A lysine on one helix of bacterial 7,8-dihydroneopterin aldolase is the landmark of this site: the starting nanobody (VHH) meets it with acidic side chains and an aromatic ring. The structures and every verdict on binding here come from computation, not from experiment. Numbering runs sequentially along each chain, without an antibody scheme.

Target: MSFDINISGIEAFGKHGIYQSEKNNEQKFLIDIFITIEKLREDNIDNTINYENLVDDSIALVQNESFDLIETLSQKIGKYIIEKYSNLEAFNLKYVKITIHKPETSLSNRTENISVTYHEQLK

Starting binder: EVQLQASGGGLVQPGGSLRLSCAASGITFSKFDMSWYRQAPGKQREVVATIFAGGNTYYQDSVEGRFTISRDMAKNTVYLQMNSLKPEDTAVYFCNAESPIGPGLNYWGQGTQVTVSS

Modelled complex:
Amino acid sequence: MSFDINISGIEAFGKHGIYQSEKNNEQKFLIDIFITIEKLREDNIDNTINYENLVDDSIALVQNESFDLIETLSQKIGKYIIEKYSNLEAFNLKYVKITIHKPETSLSNRTENISVTYHEQLK
Amino acid sequence: EVQLQASGGGLVQPGGSLRLSCAASGITFSKFDMSWYRQAPGKQREVVATIFAGGNTYYQDSVEGRFTISRDMAKNTVYLQMNSLKPEDTAVYFCNAESPIGPGLNYWGQGTQVTVSS
């Protein structure tokens, strides 16, 4: 039995981008997390992901790191989730998709949104 | 009762090394993510390194290649080996244990001061 978990619109402030102003000043990012788990054990509170941890971890990565590319940021968040939730007895992680939105770009007057998605299928 | 006892901080010159230890009781390492956090004055507390319950590791970019997290299951102790220390590594370092599943068990140790000054 598989479950898809979707957490959308996580707000975080960070310093990501190639321009010096982006490295020196915080801007708002939105994070969407989508994961698929295959349940290995019976339904019990002790066998589920703590969704607050997914939110808090992604915010911390945006706030505490600085990358030139949001592609790198999305990959870093995705790899972190894969490493954290791999090799657990409670469930098997099957898929991760991380979307980073950059709503405060200089292109915001001509576009509604710019986003990058990292995704990985797991065996 | 869960207890996390951090030690090994001190004063060191830039380029030096320190090894932090976190002795744990009341938890099973295979069921907890073990992390080192740090907090510099006037800044938010940030994760430095984690060894996840499943055995994988994570490092903040600013310390990767210089710091190594490890655990000794027999001694129930987590270590942070800190090499090539820089003044910006100056902070209070905290040991944390967090369950990746279930109701979100989360435990903190007392801080240990690391000061890197020329």

The lysine is target Lys84, which forms salt bridges with binder Asp33 and Glu98. In CDR2, binder Phe52 rests on target Tyr80, Glu83 and Lys84. In CDR3, binder Ile101 lies against target Thr48 and Phe91. Each variant is built on, and compared with, the best design so far, called the working design.

Under the variant glutamate 98 to arginine with proline 100 to threonine, interaction with the target is predicted to be favoured. Binder Glu98 pairs with target Lys84 but sits near the like-charged Asp57. Arginine reverses this, bridging to Asp57 while lying near the lysine. Binder Thr100 keeps the proline's contact with target Leu88 and adds Lys84. Either substitution may be responsible, and both enter the working design.

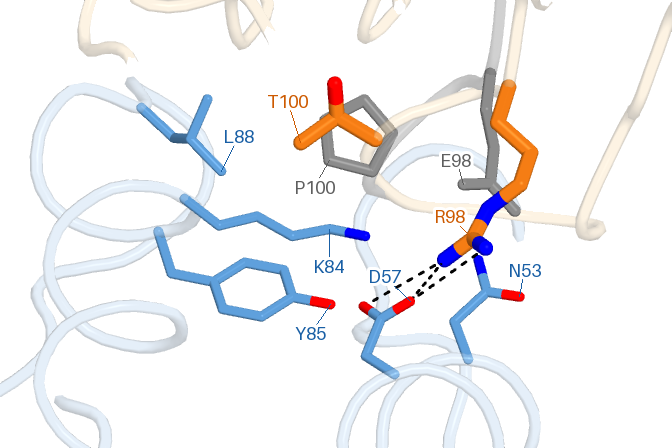
Glutamate 98 to arginine and proline 100 to threonine near target Asp57, Lys84 and Leu88, with old side chains gray, new ones orange and target residues blue. In every panel, a dashed line is a polar contact in that particular model; a bond that most other predictions lack is treated as absent in the text.

It seems that arginine 98 to glutamine with isoleucine 101 to leucine is inconsequential for predicted binding. Binder Gln98 trades the salt bridge to target Asp57 for a hydrogen bond to Lys84. Binder Leu101 leaves target Asp46 but reaches Ile49 and Leu88. These CDR3 changes may each be neutral or may cancel, and the working design stays as it is.

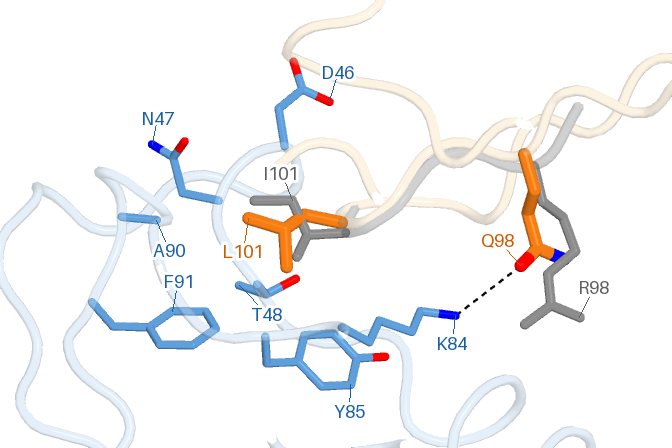
Arginine 98 to glutamine and isoleucine 101 to leucine, with target Thr48, Lys84, Tyr85 and Phe91.

Variant phenylalanine 52 to leucine, scored against the target: a large loss in predicted affinity. The binder's ring lies across target Tyr80, Glu83 and Lys84, whereas with leucine the complex has no reliable modelled arrangement. Hydrophobicity alone appears insufficient, and the broad, flat ring probably matters. Phenylalanine stays.

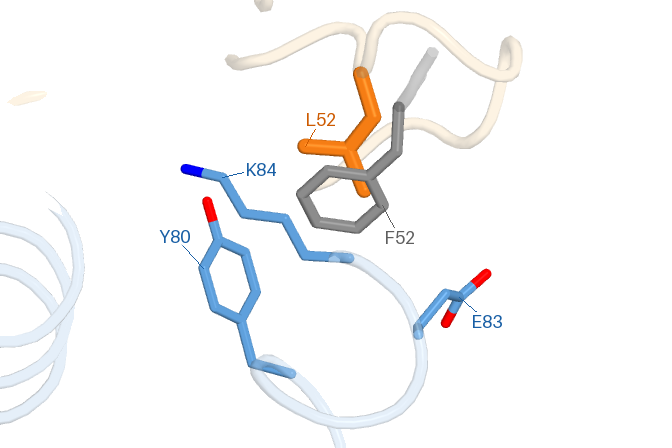
Phenylalanine 52 to leucine, with target Tyr80, Glu83 and Lys84.

With isoleucine 101 to proline and proline 103 to arginine, the modelled interaction is disfavoured. Binder Pro101 gains target Leu88 and a backbone hydrogen bond to Asn50 but loses Asp46 and Asn47. Binder Arg103 bridges to Asp46, which the old proline only grazes. However, binder Thr100 leaves target Lys84 and Leu88. Moving a rigid proline may reshape CDR3, and the pair is dropped.

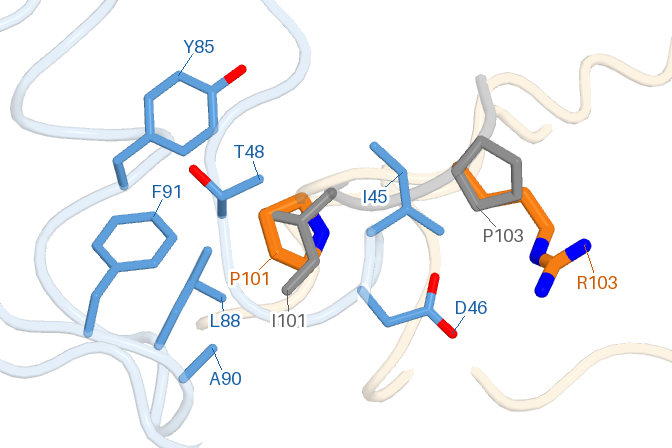
Isoleucine 101 to proline and proline 103 to arginine, with target Asp46, Thr48, Leu88 and Phe91.

Threonine 57 to proline with glycine 102 to glutamate seems unfavourable to predicted binding. Binder position 57 hardly meets target Glu83 in either form. Binder Gly102, by contrast, hydrogen-bonds through its backbone to target Thr48 and Asn50, and glutamate loses these bonds. That is the likelier cause, although CDR2 contacts also shift. Neither substitution is kept.

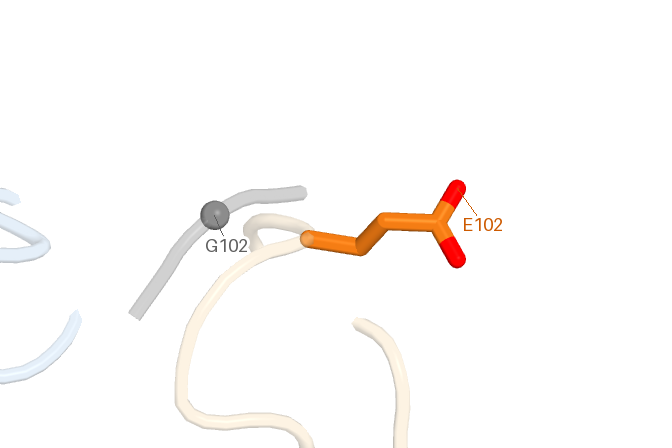
Glycine 102 to glutamate, with the old binder laid onto the new pose and no target residue near enough to draw.

Variant tyrosine 59 to serine with isoleucine 101 to serine: a loss in computed affinity. Binder position 59 loses its backbone hydrogen bond to target Lys76. Binder Ser101 bonds to the backbone of target Asp46 but gives up the isoleucine's packing, including that on Tyr85 and Phe91. Serine is probably too small and polar for this patch. The pair is set aside.

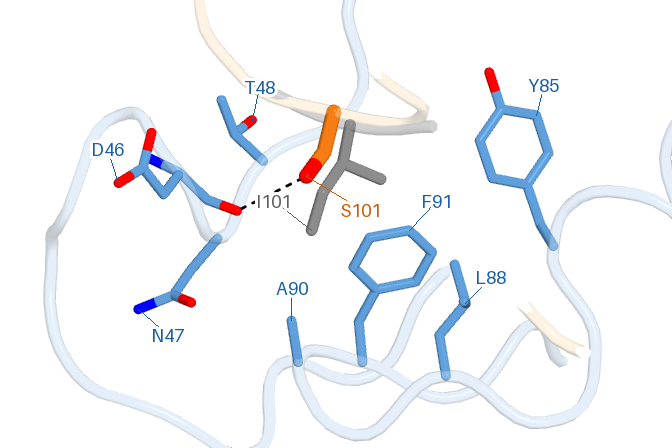
Isoleucine 101 to serine, with target Asp46, Tyr85 and Phe91.

Under the variant glycine 102 to threonine, binding is expected to be disfavoured. The binder's backbone bonds from this position to target Thr48 and Asn50 disappear, although neighbouring Ile101 picks up one to Asn50. Since this substitution comes alone, it suggests that the loop needs glycine's small size or backbone freedom here. Glycine remains.

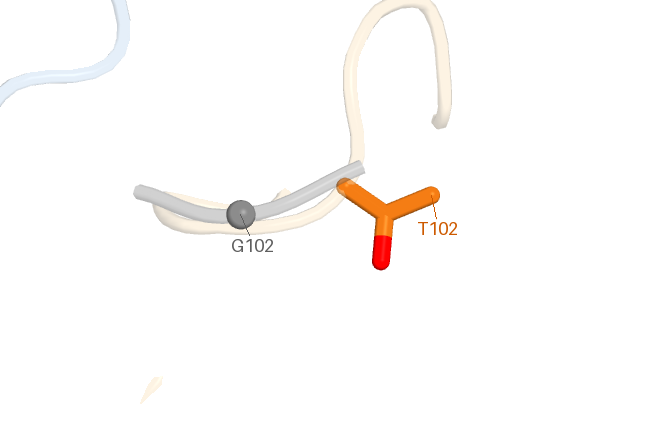
Glycine 102 to threonine, with the old binder superposed on the new pose and no target residue within drawing range.

It seems that tyrosine 59 to asparagine with isoleucine 101 to threonine makes little difference to modelled binding. The backbone bond to target Lys76 goes again, so it appears dispensable. Like serine, binder Thr101 bonds to the backbone of target Asp46, but it also packs against Thr48 and Phe91. Its extra methyl group may explain why this pair fares better than the serines. The working design is unchanged.

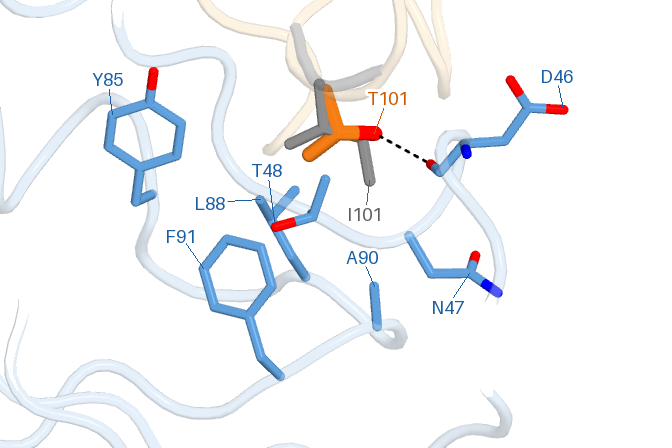
Isoleucine 101 to threonine, with target Asp46, Thr48 and Phe91.

Variant asparagine 56 to histidine with glycine 104 to tyrosine, scored against the target: a predicted loss in affinity. Binder His56 keeps a hydrogen bond to the side chain of target Glu83 and adds Asn87, but loses the bond to the Glu83 backbone. Binder Tyr104 makes new contacts with target Glu52, Asn53 and Asp56. These gains do not explain the result, and both substitutions are discarded.

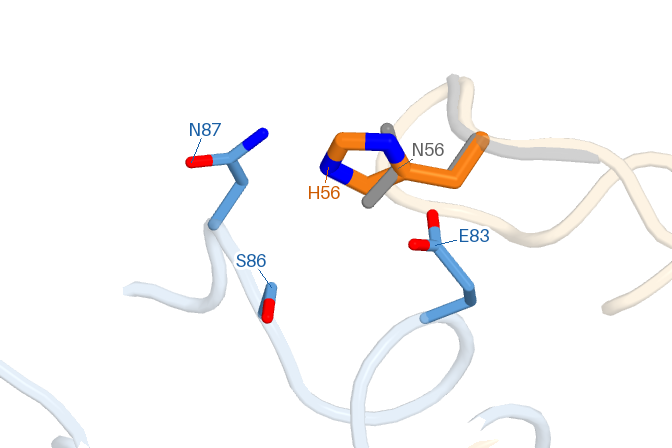
Asparagine 56 to histidine, with target Glu83, Ser86 and Asn87.

With threonine 100 to isoleucine, the predicted interaction is strongly disfavoured. Binder Ile100 still touches target Leu88 but no longer Lys84, and binder Ile101 comes away from target Tyr85. A larger, nonpolar side chain may displace the loop, though these changes seem modest for so large a drop. Threonine is retained.

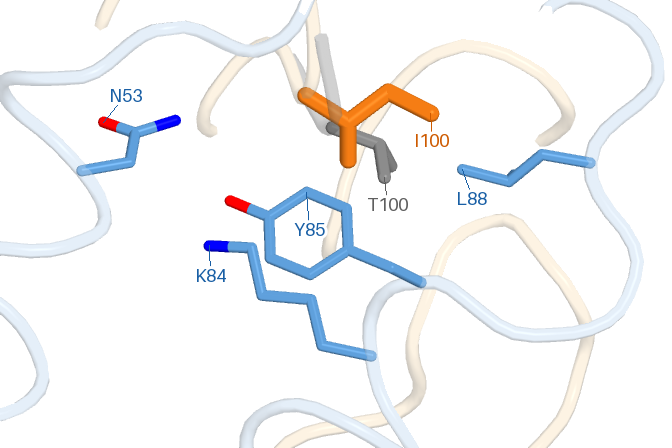
Threonine 100 to isoleucine, with target Lys84, Tyr85 and Leu88.

Glycine 54 to asparagine, placed in the working design, seems favourable to computed binding. The binder's glycine only brushes target Asn87. Asparagine hydrogen-bonds to the backbone of target Glu83 and Ser86, and to the Ser86 side chain. A short amide plausibly suits the exposed backbone groups where this helix ends. Asn54 joins the working design.

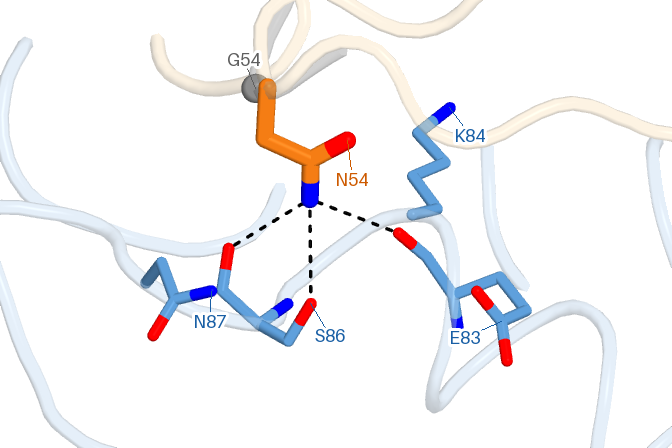
Glycine 54 to asparagine, with target Glu83, Ser86 and Asn87.

Variant asparagine 54 to tyrosine with glycine 102 to leucine: a large loss in modelled affinity. Binder Tyr54 exchanges the bonds to target Glu83 and Ser86 for packing on Asn87 and Leu88 and a bond to the Asn87 backbone. Binder Leu102 loses the glycine's bonds to target Thr48 and Asn50. Both loops give up hydrogen bonds, so the cost may be shared. Neither substitution is kept.

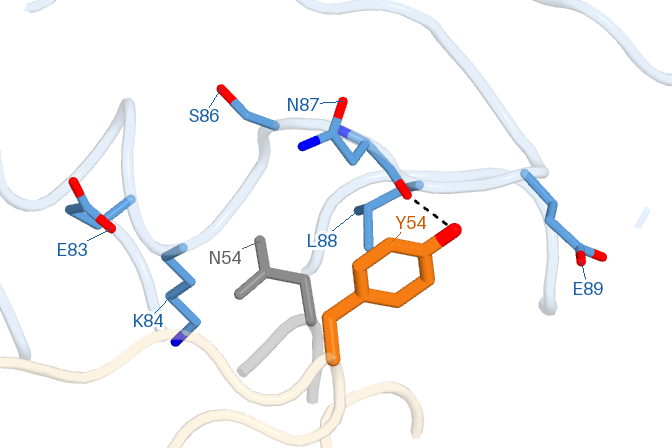
Asparagine 54 to tyrosine, with target Glu83, Ser86, Asn87 and Leu88.

Under the variant threonine 100 to proline, interaction is predicted to be disfavoured. Binder Thr100 now rests on target Lys84 and Tyr85, and proline swaps that packing for a backbone bond to Asn50. Binder Ile101 again leaves Tyr85. This reversion hints that threonine contributes to the earlier gain alongside arginine, perhaps by positioning the loop. Threonine stays.

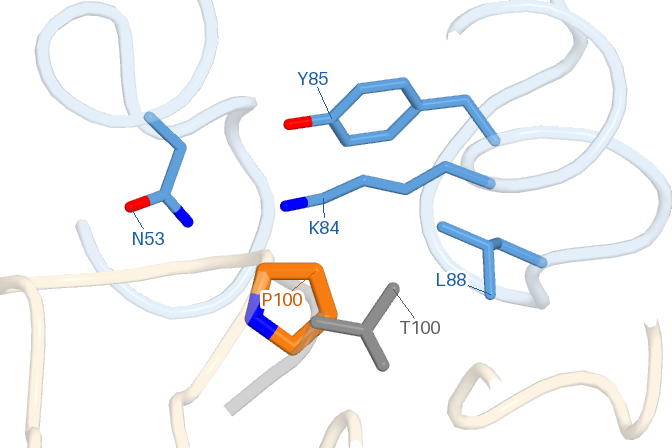
Threonine 100 to proline, with target Lys84, Tyr85 and Leu88.

It seems that tyrosine 58 to phenylalanine with isoleucine 101 to leucine is favourable to predicted binding. Without the hydroxyl, binder Phe58 loses a hydrogen bond to target Glu65, but it keeps Leu61, Lys76 and Tyr80 and adds Lys79. Binder Leu101 extends its packing to target Ile49 and Leu88, while Thr100 leaves Lys84 and Tyr85. Broader nonpolar contact is a plausible reason, but neither substitution is tested alone. Both are carried forward.

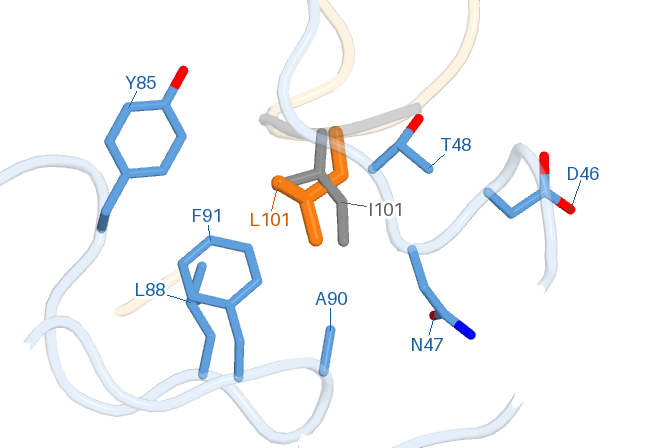
Isoleucine 101 to leucine, with target Thr48, Tyr85, Leu88 and Phe91.

Variant phenylalanine 52 to isoleucine, scored against the target: a large loss in expected affinity. Binder Ile52 touches target Glu83 but not Tyr80 or Lys84, and binder Asn54 and Asn56 lose bonds to the target backbone. As with leucine, an aliphatic side chain seems unable to stand in for the ring. Phenylalanine is kept.

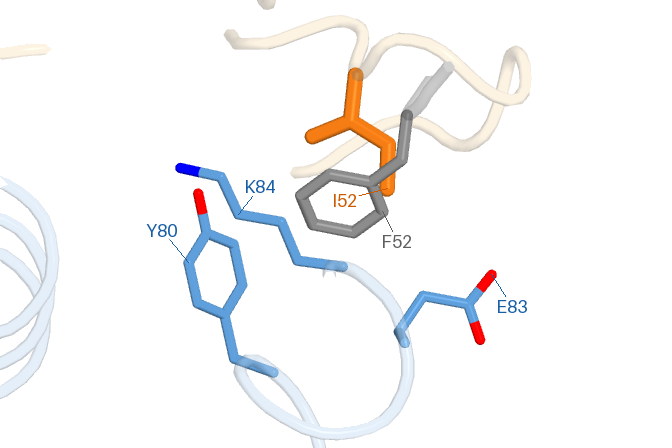
Phenylalanine 52 to isoleucine, with target Tyr80, Glu83 and Lys84.

The best design overall carries Asn54, Phe58, Arg98, Thr100 and Leu101. It is predicted to bind far better than the starting nanobody, with a confidently modelled interface.

Final binder: EVQLQASGGGLVQPGGSLRLSCAASGITFSKFDMSWYRQAPGKQREVVATIFANGNTFYQDSVEGRFTISRDMAKNTVYLQMNSLKPEDTAVYFCNARSTLGPGLNYWGQGTQVTVSS

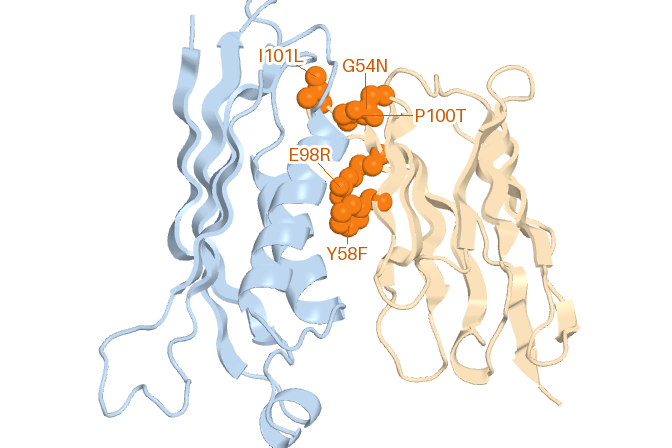
The whole final complex, with the target pale blue, the binder pale orange and side chains that differ from the start as orange spheres.

Along the target helix, the predictions favour an aromatic ring at binder position 52, over target Tyr80, Glu83 and Lys84. They favour a short amide at binder 54, bonding to the target backbone at Glu83 and Ser86. The best design also has binder Asn56 on target Glu83, Phe58 against target Leu61 and Tyr80, and salt bridges from binder Asp33 to target Lys84 and binder Arg98 to target Asp57, though none of these is tested alone.

In the binder's CDR3, the predictions favour threonine at 100, a side chain such as leucine at 101 that can pack on target Thr48 and Phe91, and glycine at 102 for backbone bonds to target Thr48 and Asn50. They argue against leucine or isoleucine at 52, isoleucine or proline at 100, and each side chain tried at 102. An added salt bridge or hydrogen bond is no guarantee of a predicted gain, especially when existing contacts are lost along the way.